Mutating a nanobody against a KTSC domain-containing protein

The target is a KTSC domain-containing protein from Bacillales: MIYGTKLLETDTEIFIAALTKTPVYVWSLDSLGVYYQVNSGFIVKYTPDEVQIHPEQDSSMTKWYSRETNEFSIRF

The starting binder is a nanobody, numbered sequentially along its chain: QLQLVESGGGLVQAGGSLRLSCTASGSTLEIAWFRQGPGKEREFVAVISWDGSETYYVDSVKGRFTISRDNAKNTLYLQMNSLKSEDTAVYYCAAADARDVFIGYWGKGTRVTVSS

The predicted pose of the binder on its target:
Amino acid sequence: MIYGTKLLETDTEIFIAALTKTPVYVWSLDSLGVYYQVNSGFIVKYTPDEVQIHPEQDSSMTKWYSRETNEFSIRF
Amino acid sequence: QLQLVESGGGLVQAGGSLRLSCTASGSTLEIAWFRQGPGKEREFVAVISWDGSETYYVDSVKGRFTISRDNAKNTLYLQMNSLKSEDTAVYYCAAADARDVFIGYWGKGTRVTVSS
Repeated sequence: MIYGTKLLETDTEIFIAALTKTPVYVWSLDSLGVYYQVNSGFIVKYTPDEVQIHPEQDSSMTKWYSRETNEFSIRF
Repeated sequence: QLQLVESGGGLVQAGGSLRLSCTASGSTLEIAWFRQGPGKEREFVAVISWDGSETYYVDSVKGRFTISRDNAKNTLYLQMNSLKSEDTAVYYCAAADARDVFIGYWGKGTRVTVSS
């Protein structure tokens, strides 16, 4: 569990976060399941396997994150 | 392109009930109700997963509103009971298209007015 955040575990939760334009954190996991990177942004699109994030920084391009190796959360 | 048409809005006294419908022109994945009250921003009301197994509601409507869907008719429903004046809003449906990997399809809304 990530302190002060709520994981978006289902397509339904991701869908709502995208439509409400709720800022999300993207927590990247390595092969041992250890968090090694965190990013933030807004959900633009999603598929069963990936989520596309527009970073909060205006000059940054959108990026696709695998739902297998990343977790997505919002502040609770 | 997916089209969504809401219906069932109207004028109702506080304590009353209404049932809203949203008909989609094709199959959808997740589909939800949002509402926008006078002078307020659009807010989430309820969502249902593609197979109906998962539902979520904003706290202010829990126990009073029920979301459901009939996939054979491409139709989403919102049963609204024990209506309050603060439920007065334009209600919109929003959906993810089953043929697309992208979201963001919105209906044009149906107006609900709850008189005291």

All structures and changes in binding described here are computed predictions, not measurements.

Is complex formation with the target favoured or disfavoured by V101→A in the binder?

Prediction: Neither; formation looks about the same. The mutation removes two methyl groups from a side chain in CDR3, the binder's third variable loop. Neither the starting binder nor this candidate can be placed reliably on the target, so there are no contacts to compare. The starting sequence remains the working design.

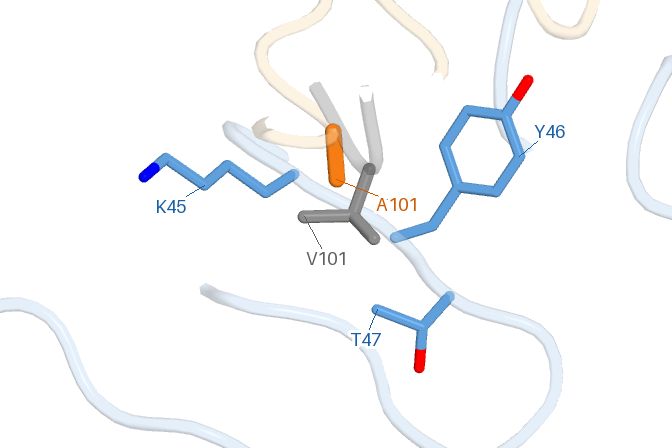
V101→A is shown with the old side chain in gray, the new one in orange, and target K45, Y46 and T47 in blue. In every panel, a dashed line is a polar contact in that particular model; some don't hold up in repeat predictions, and the text doesn't count them.

Does A95→W tend to improve or spoil binding to the target?

Prediction: It tends to spoil modelled binding. A large indole replaces a methyl group near the start of CDR3. Crowding is possible, but the binding geometry is uncertain both before and after.

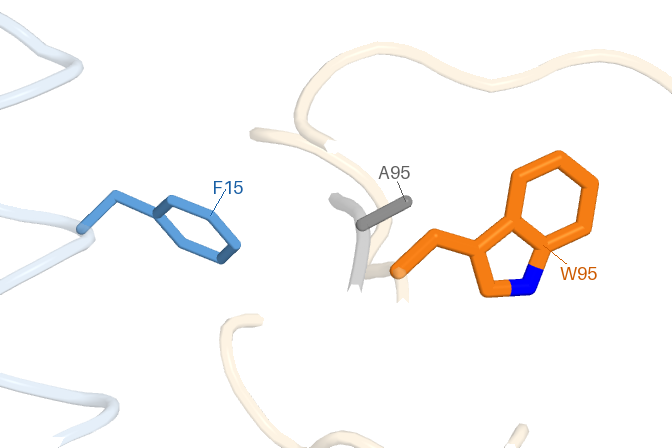
Binder mutation A95→W is shown with target F15.

Is binding gained or reduced with A96→V?

Prediction: Reduced. Valine adds a branch close to the backbone early in CDR3. The complex remains poorly defined, so no particular contact explains the decline.

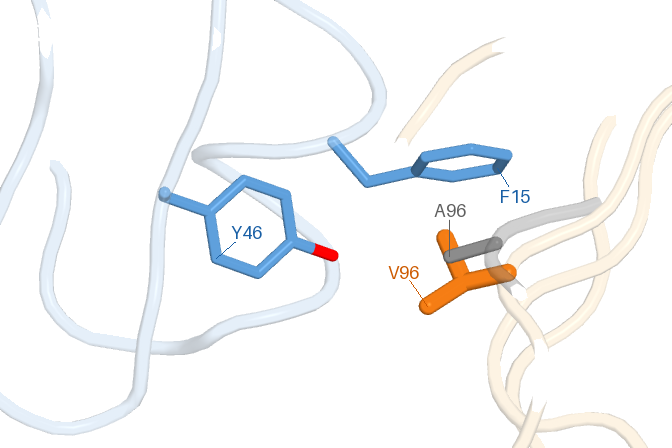
A96→V appears beside target F15 and Y46.

Would E30→A + A32→G disrupt binding to the target?

Prediction: Yes, binding is expected to suffer. The binder loses a carboxylate in CDR1, its first variable loop, and gains a flexible glycine in the strand that follows. There is no dependable pose to interpret, and either mutation could be responsible.

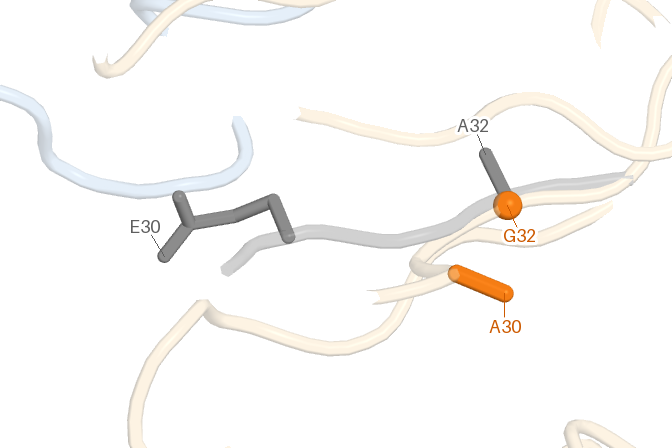
E30→A + A32→G is shown with the old binder laid onto the new pose and no target residue near enough to draw.

Is the A32→I candidate worth pursuing for binding?

Prediction: No, it is predicted to bind worse. Isoleucine generally suits a strand but needs much more room than alanine. With the binder's placement unresolved, a steric cost is only a guess.

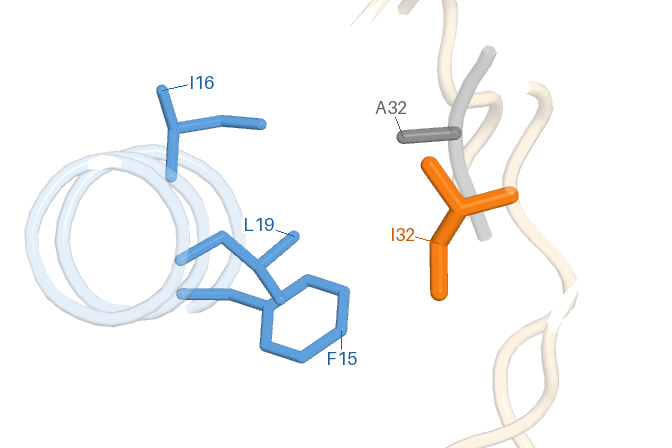
A32→I is shown with target F15, I16 and L19.

If the budget covers only candidates that improve binding, does E30→D + A94→L qualify?

Prediction: It doesn't; computed binding goes down. The acidic side chain in CDR1 shortens while a larger hydrophobic one enters at the base of CDR3. Their effects cannot be separated, and no trustworthy contacts emerge.

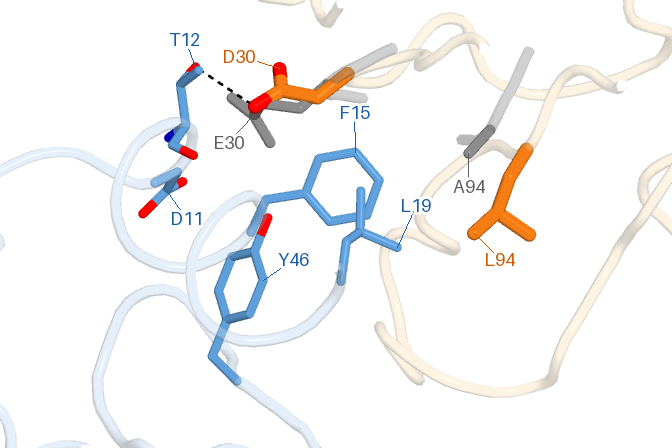
E30→D + A94→L appears with target D11, T12, F15, L19 and Y46.

Is complex formation favoured or disfavoured by A96→Y?

Prediction: Disfavoured. Tyrosine, like valine, fares worse than alanine here. That suggests little tolerance for bulk at binder position 96, although the docking is too uncertain to identify a clash.

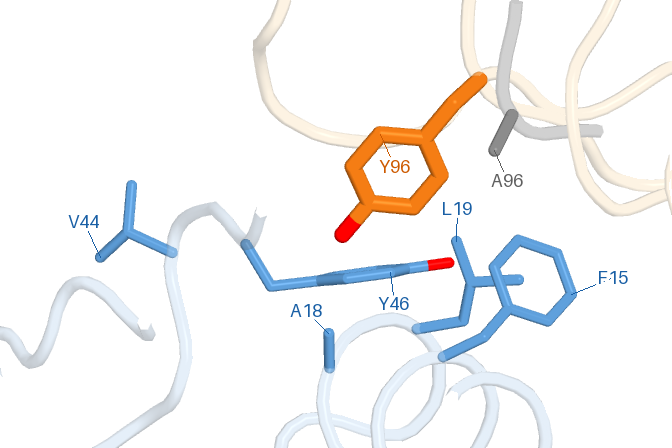
A96→Y is shown among target F15, A18, L19, V44 and Y46.

Does L29→R + I103→A tend to improve or spoil binding?

Prediction: It tends to improve modelled binding. The binder, previously without a reliable placement, now settles into a well-defined one. Its R29, in CDR1, forms a salt bridge with D11 on a target helix, a pairing leucine cannot make. Its A103, in CDR3, rests against target F15 on that helix and Y46 on a strand.

Charge complementarity and a less crowded CDR3 may both help, but neither mutation is tested alone. Both are carried forward in the new working design.

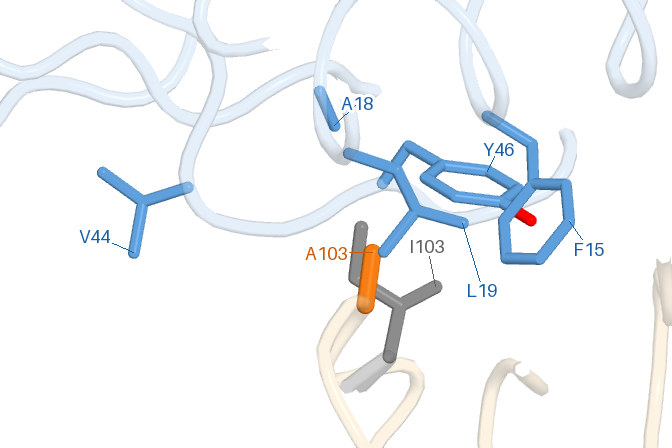
I103→A is shown with target F15, A18, L19, V44 and Y46.

Is binding gained or reduced with E30→P?

Prediction: Greatly reduced. Binder E30 lies against target D11, T12 and F15 and hydrogen-bonds to Y46, though its negative charge is close to that of D11. With proline, the complex loses its defined arrangement. Giving up the hydrogen bond and constraining the backbone probably cost more than any relief from repulsion.

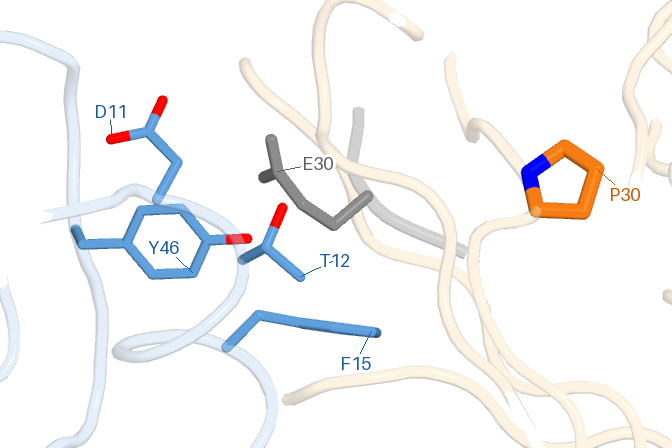
The E30→P candidate is laid onto the earlier design's pose, beside target D11, T12, F15 and Y46.

Would A32→Y disrupt binding to the target?

Prediction: Yes, severe disruption is expected. Binder A32 only grazes target F15 and I16, and the tyrosine candidate has no reliable placement. The light contact may mark a narrow gap against the helix, too small for an aromatic ring.

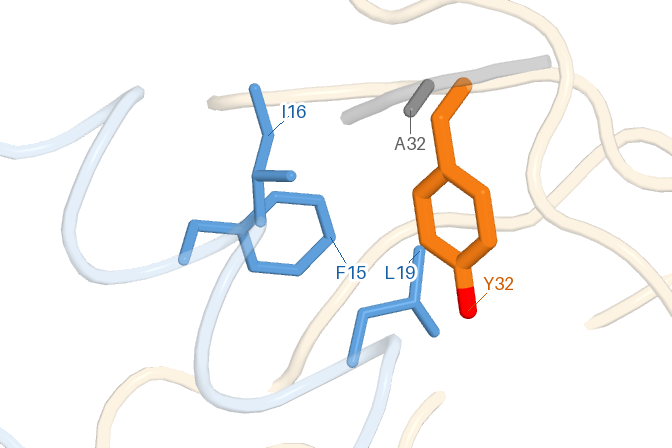
A32→Y appears with target F15, I16 and L19.

Is the E30→L + F102→D candidate worth pursuing for binding?

Prediction: No, it is predicted to bind far worse. In the working design, E30 hydrogen-bonds to target Y46, and F102 in CDR3 lies against target K45. Leucine removes the like charge near target D11, and aspartate could in principle pair with K45, yet no convincing complex forms. Losing the hydrogen bond, the aromatic packing or both may be to blame.

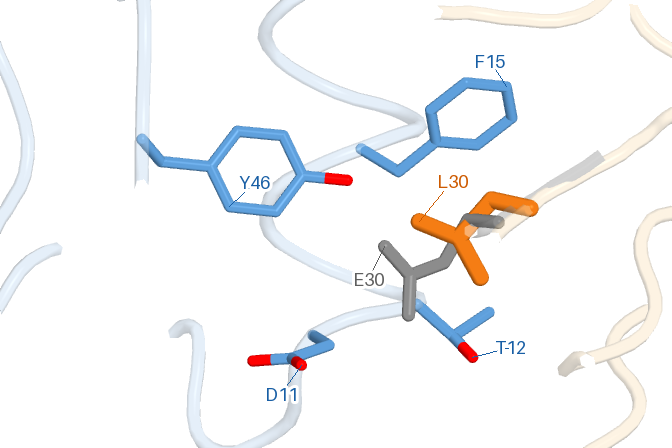
E30→L is shown with target D11, T12, F15 and Y46.

With room only for candidates that improve binding, does A94→D qualify?

Prediction: It doesn't; computed binding falls sharply. Binder A94 makes glancing contact with target F15 and L19, whereas aspartate leaves the docking uncertain. A carboxylate beside these hydrophobic side chains would probably shed water without finding a polar partner.

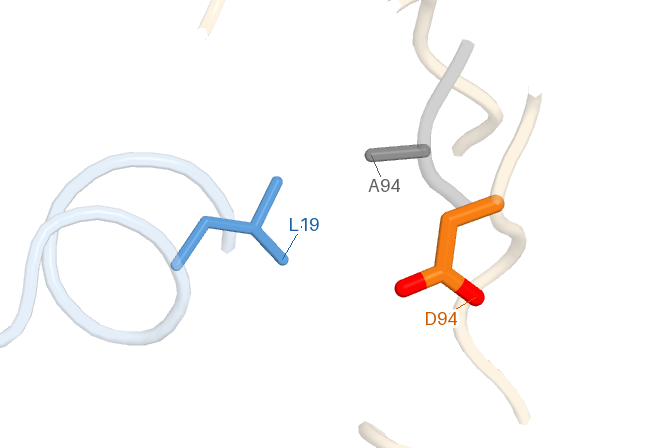
A94→D appears beside target L19.

Is complex formation favoured or disfavoured by V101→A, now that the working design carries R29 and A103?

Prediction: Favoured. Binder V101 lies against target Y46 and T47. Alanine instead contacts target K45 and makes a backbone-to-backbone hydrogen bond with Y46, suggesting that the smaller side chain lets CDR3 approach the strand more closely. Elsewhere, binder A32, A94 and F102 gain packing against target F15, L19 and V44 respectively, while binder Y56 loses its contact with target T12.

The same mutation makes little difference in the starting sequence, so its value appears to depend on the surrounding interface. A101 joins the working design.

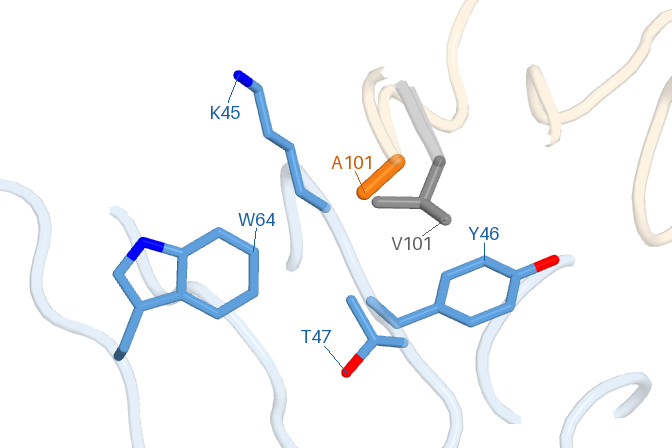
V101→A is shown with target K45, Y46, T47 and W64.

Does A96→G tend to improve or spoil binding?

Prediction: It spoils modelled binding badly. Binder A96 nestles against target F15 and Y46, whereas glycine keeps only a faint contact with F15. Renewed packing of binder Y56 on target T12 does not compensate. Given the earlier valine and tyrosine results, a methyl group seems to be the size this spot accommodates, and glycine may also loosen the loop.

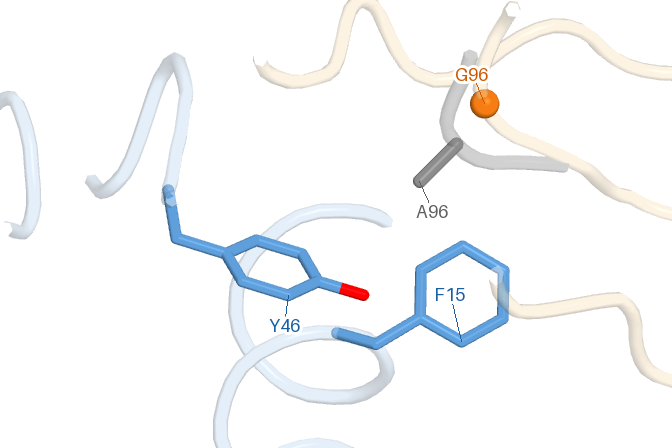
A96→G appears with target F15 and Y46.

Is binding gained or reduced with I31→M?

Prediction: Gained, by a large margin. Both isoleucine and methionine at this CDR1 position merely brush target F15, and the only added contact is between binder Y56 and target T12. That contact also appears with A96→G, so the contacts do not explain the size of the gain. A flexible, unbranched side chain may help the loop settle. M31 is kept in the working design.

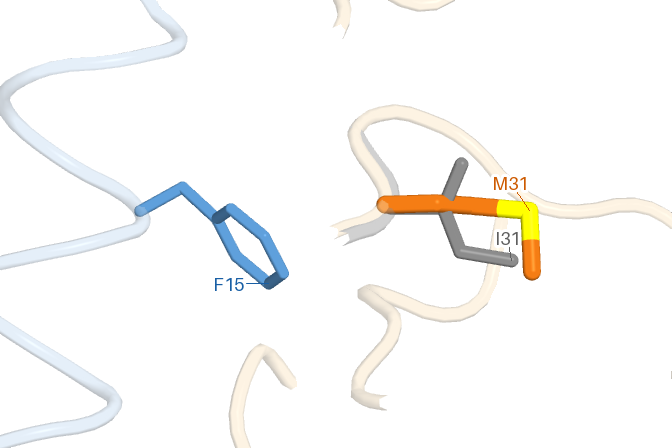
I31→M is shown beside target F15.

Would A32→I + A101→G disrupt binding to the target?

Prediction: Yes, a large loss is expected. Binder I32 reaches target I16 and L19 as well as the F15 that alanine already contacts, but binder F34 loses its packing on I16. Binder G101 keeps the backbone hydrogen bond to target Y46 and gives up contact with K45, while binder A103 gains packing on target F15.

Isoleucine may displace a useful neighbour, in keeping with its poor showing alone, and glycine may make CDR3 too mobile. The share of each is unknown, but extra contacts at one residue evidently need not improve the whole interface.

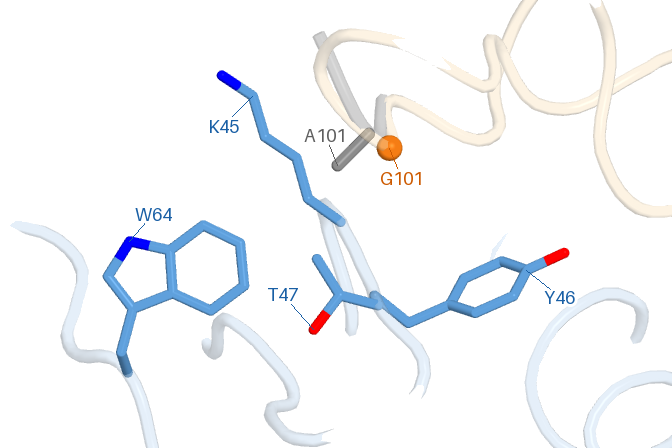
A101→G appears with target K45, Y46, T47 and W64.

Is the F102→P candidate worth pursuing for binding?

Prediction: No, it is predicted to bind much worse. Binder F102 presses against target V44 and K45, which proline scarcely reaches. Packing also disappears between binder A101 and target K45, and between binder A32 and target F15. Beyond removing the aromatic surface, proline probably distorts the stretch of CDR3 that runs along the target strand.

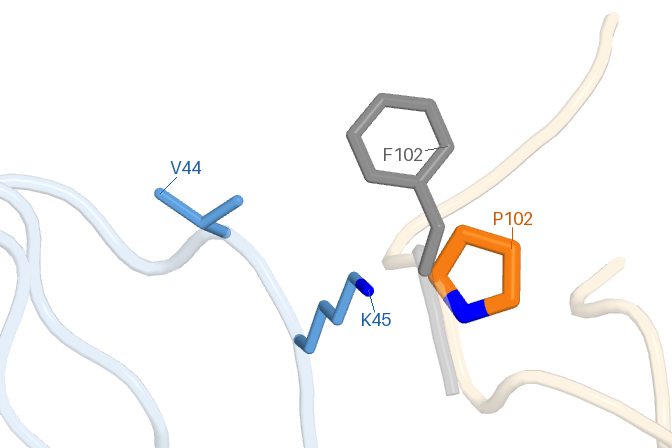
F102→P is shown with target V44 and K45.

The best design overall carries L29→R + I31→M + V101→A + I103→A and is predicted to bind far better than the starting nanobody. Its sequence is: QLQLVESGGGLVQAGGSLRLSCTASGSTREMAWFRQGPGKEREFVAVISWDGSETYYVDSVKGRFTISRDNAKNTLYLQMNSLKSEDTAVYYCAAADARDAFAGYWGKGTRVTVSS

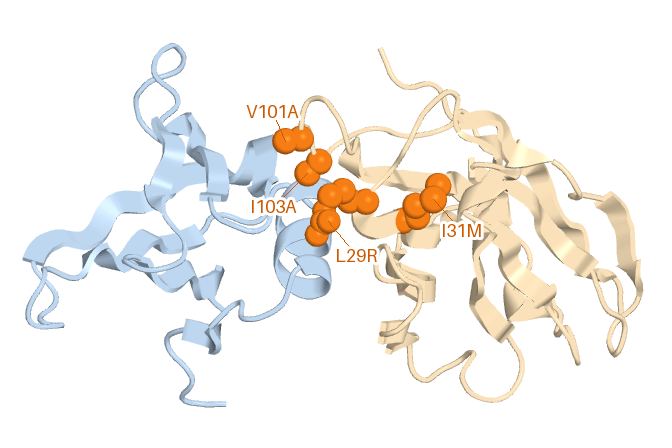
The whole final complex is shown with the target in pale blue, the binder in pale orange, and side chains that differ from the start as orange spheres.

The predictions favour a binder that covers the hydrophobic face of the target helix, around F15, I16 and L19, and pairs with the target strand from V44 to Y46. Binder F34, F44, V47, Y56 and W106 supply packing along the helix, though none is varied here. Along the strand, binder A101 and A103 make backbone hydrogen bonds to target Y46 and V44 respectively, and the aromatic F102 between them lies over target V44 and K45.

In CDR1, the favoured combination is a positive R29 facing target D11, a glutamate at 30 that hydrogen-bonds to target Y46 despite the nearby like charge, and methionine at 31. R29 and A103 are supported only as a pair, and the benefit of M31 has no clear explanation in its contacts. At binder positions 32, 94 and 96, alanine fits against target F15, L19 and Y46.

The predictions argue against added bulk at binder positions 32, 95 and 96, a negative charge at 94, glycine at 96, and proline at 30 or 102. They favour small side chains where the two proteins come closest, with larger hydrophobic ones packed around them.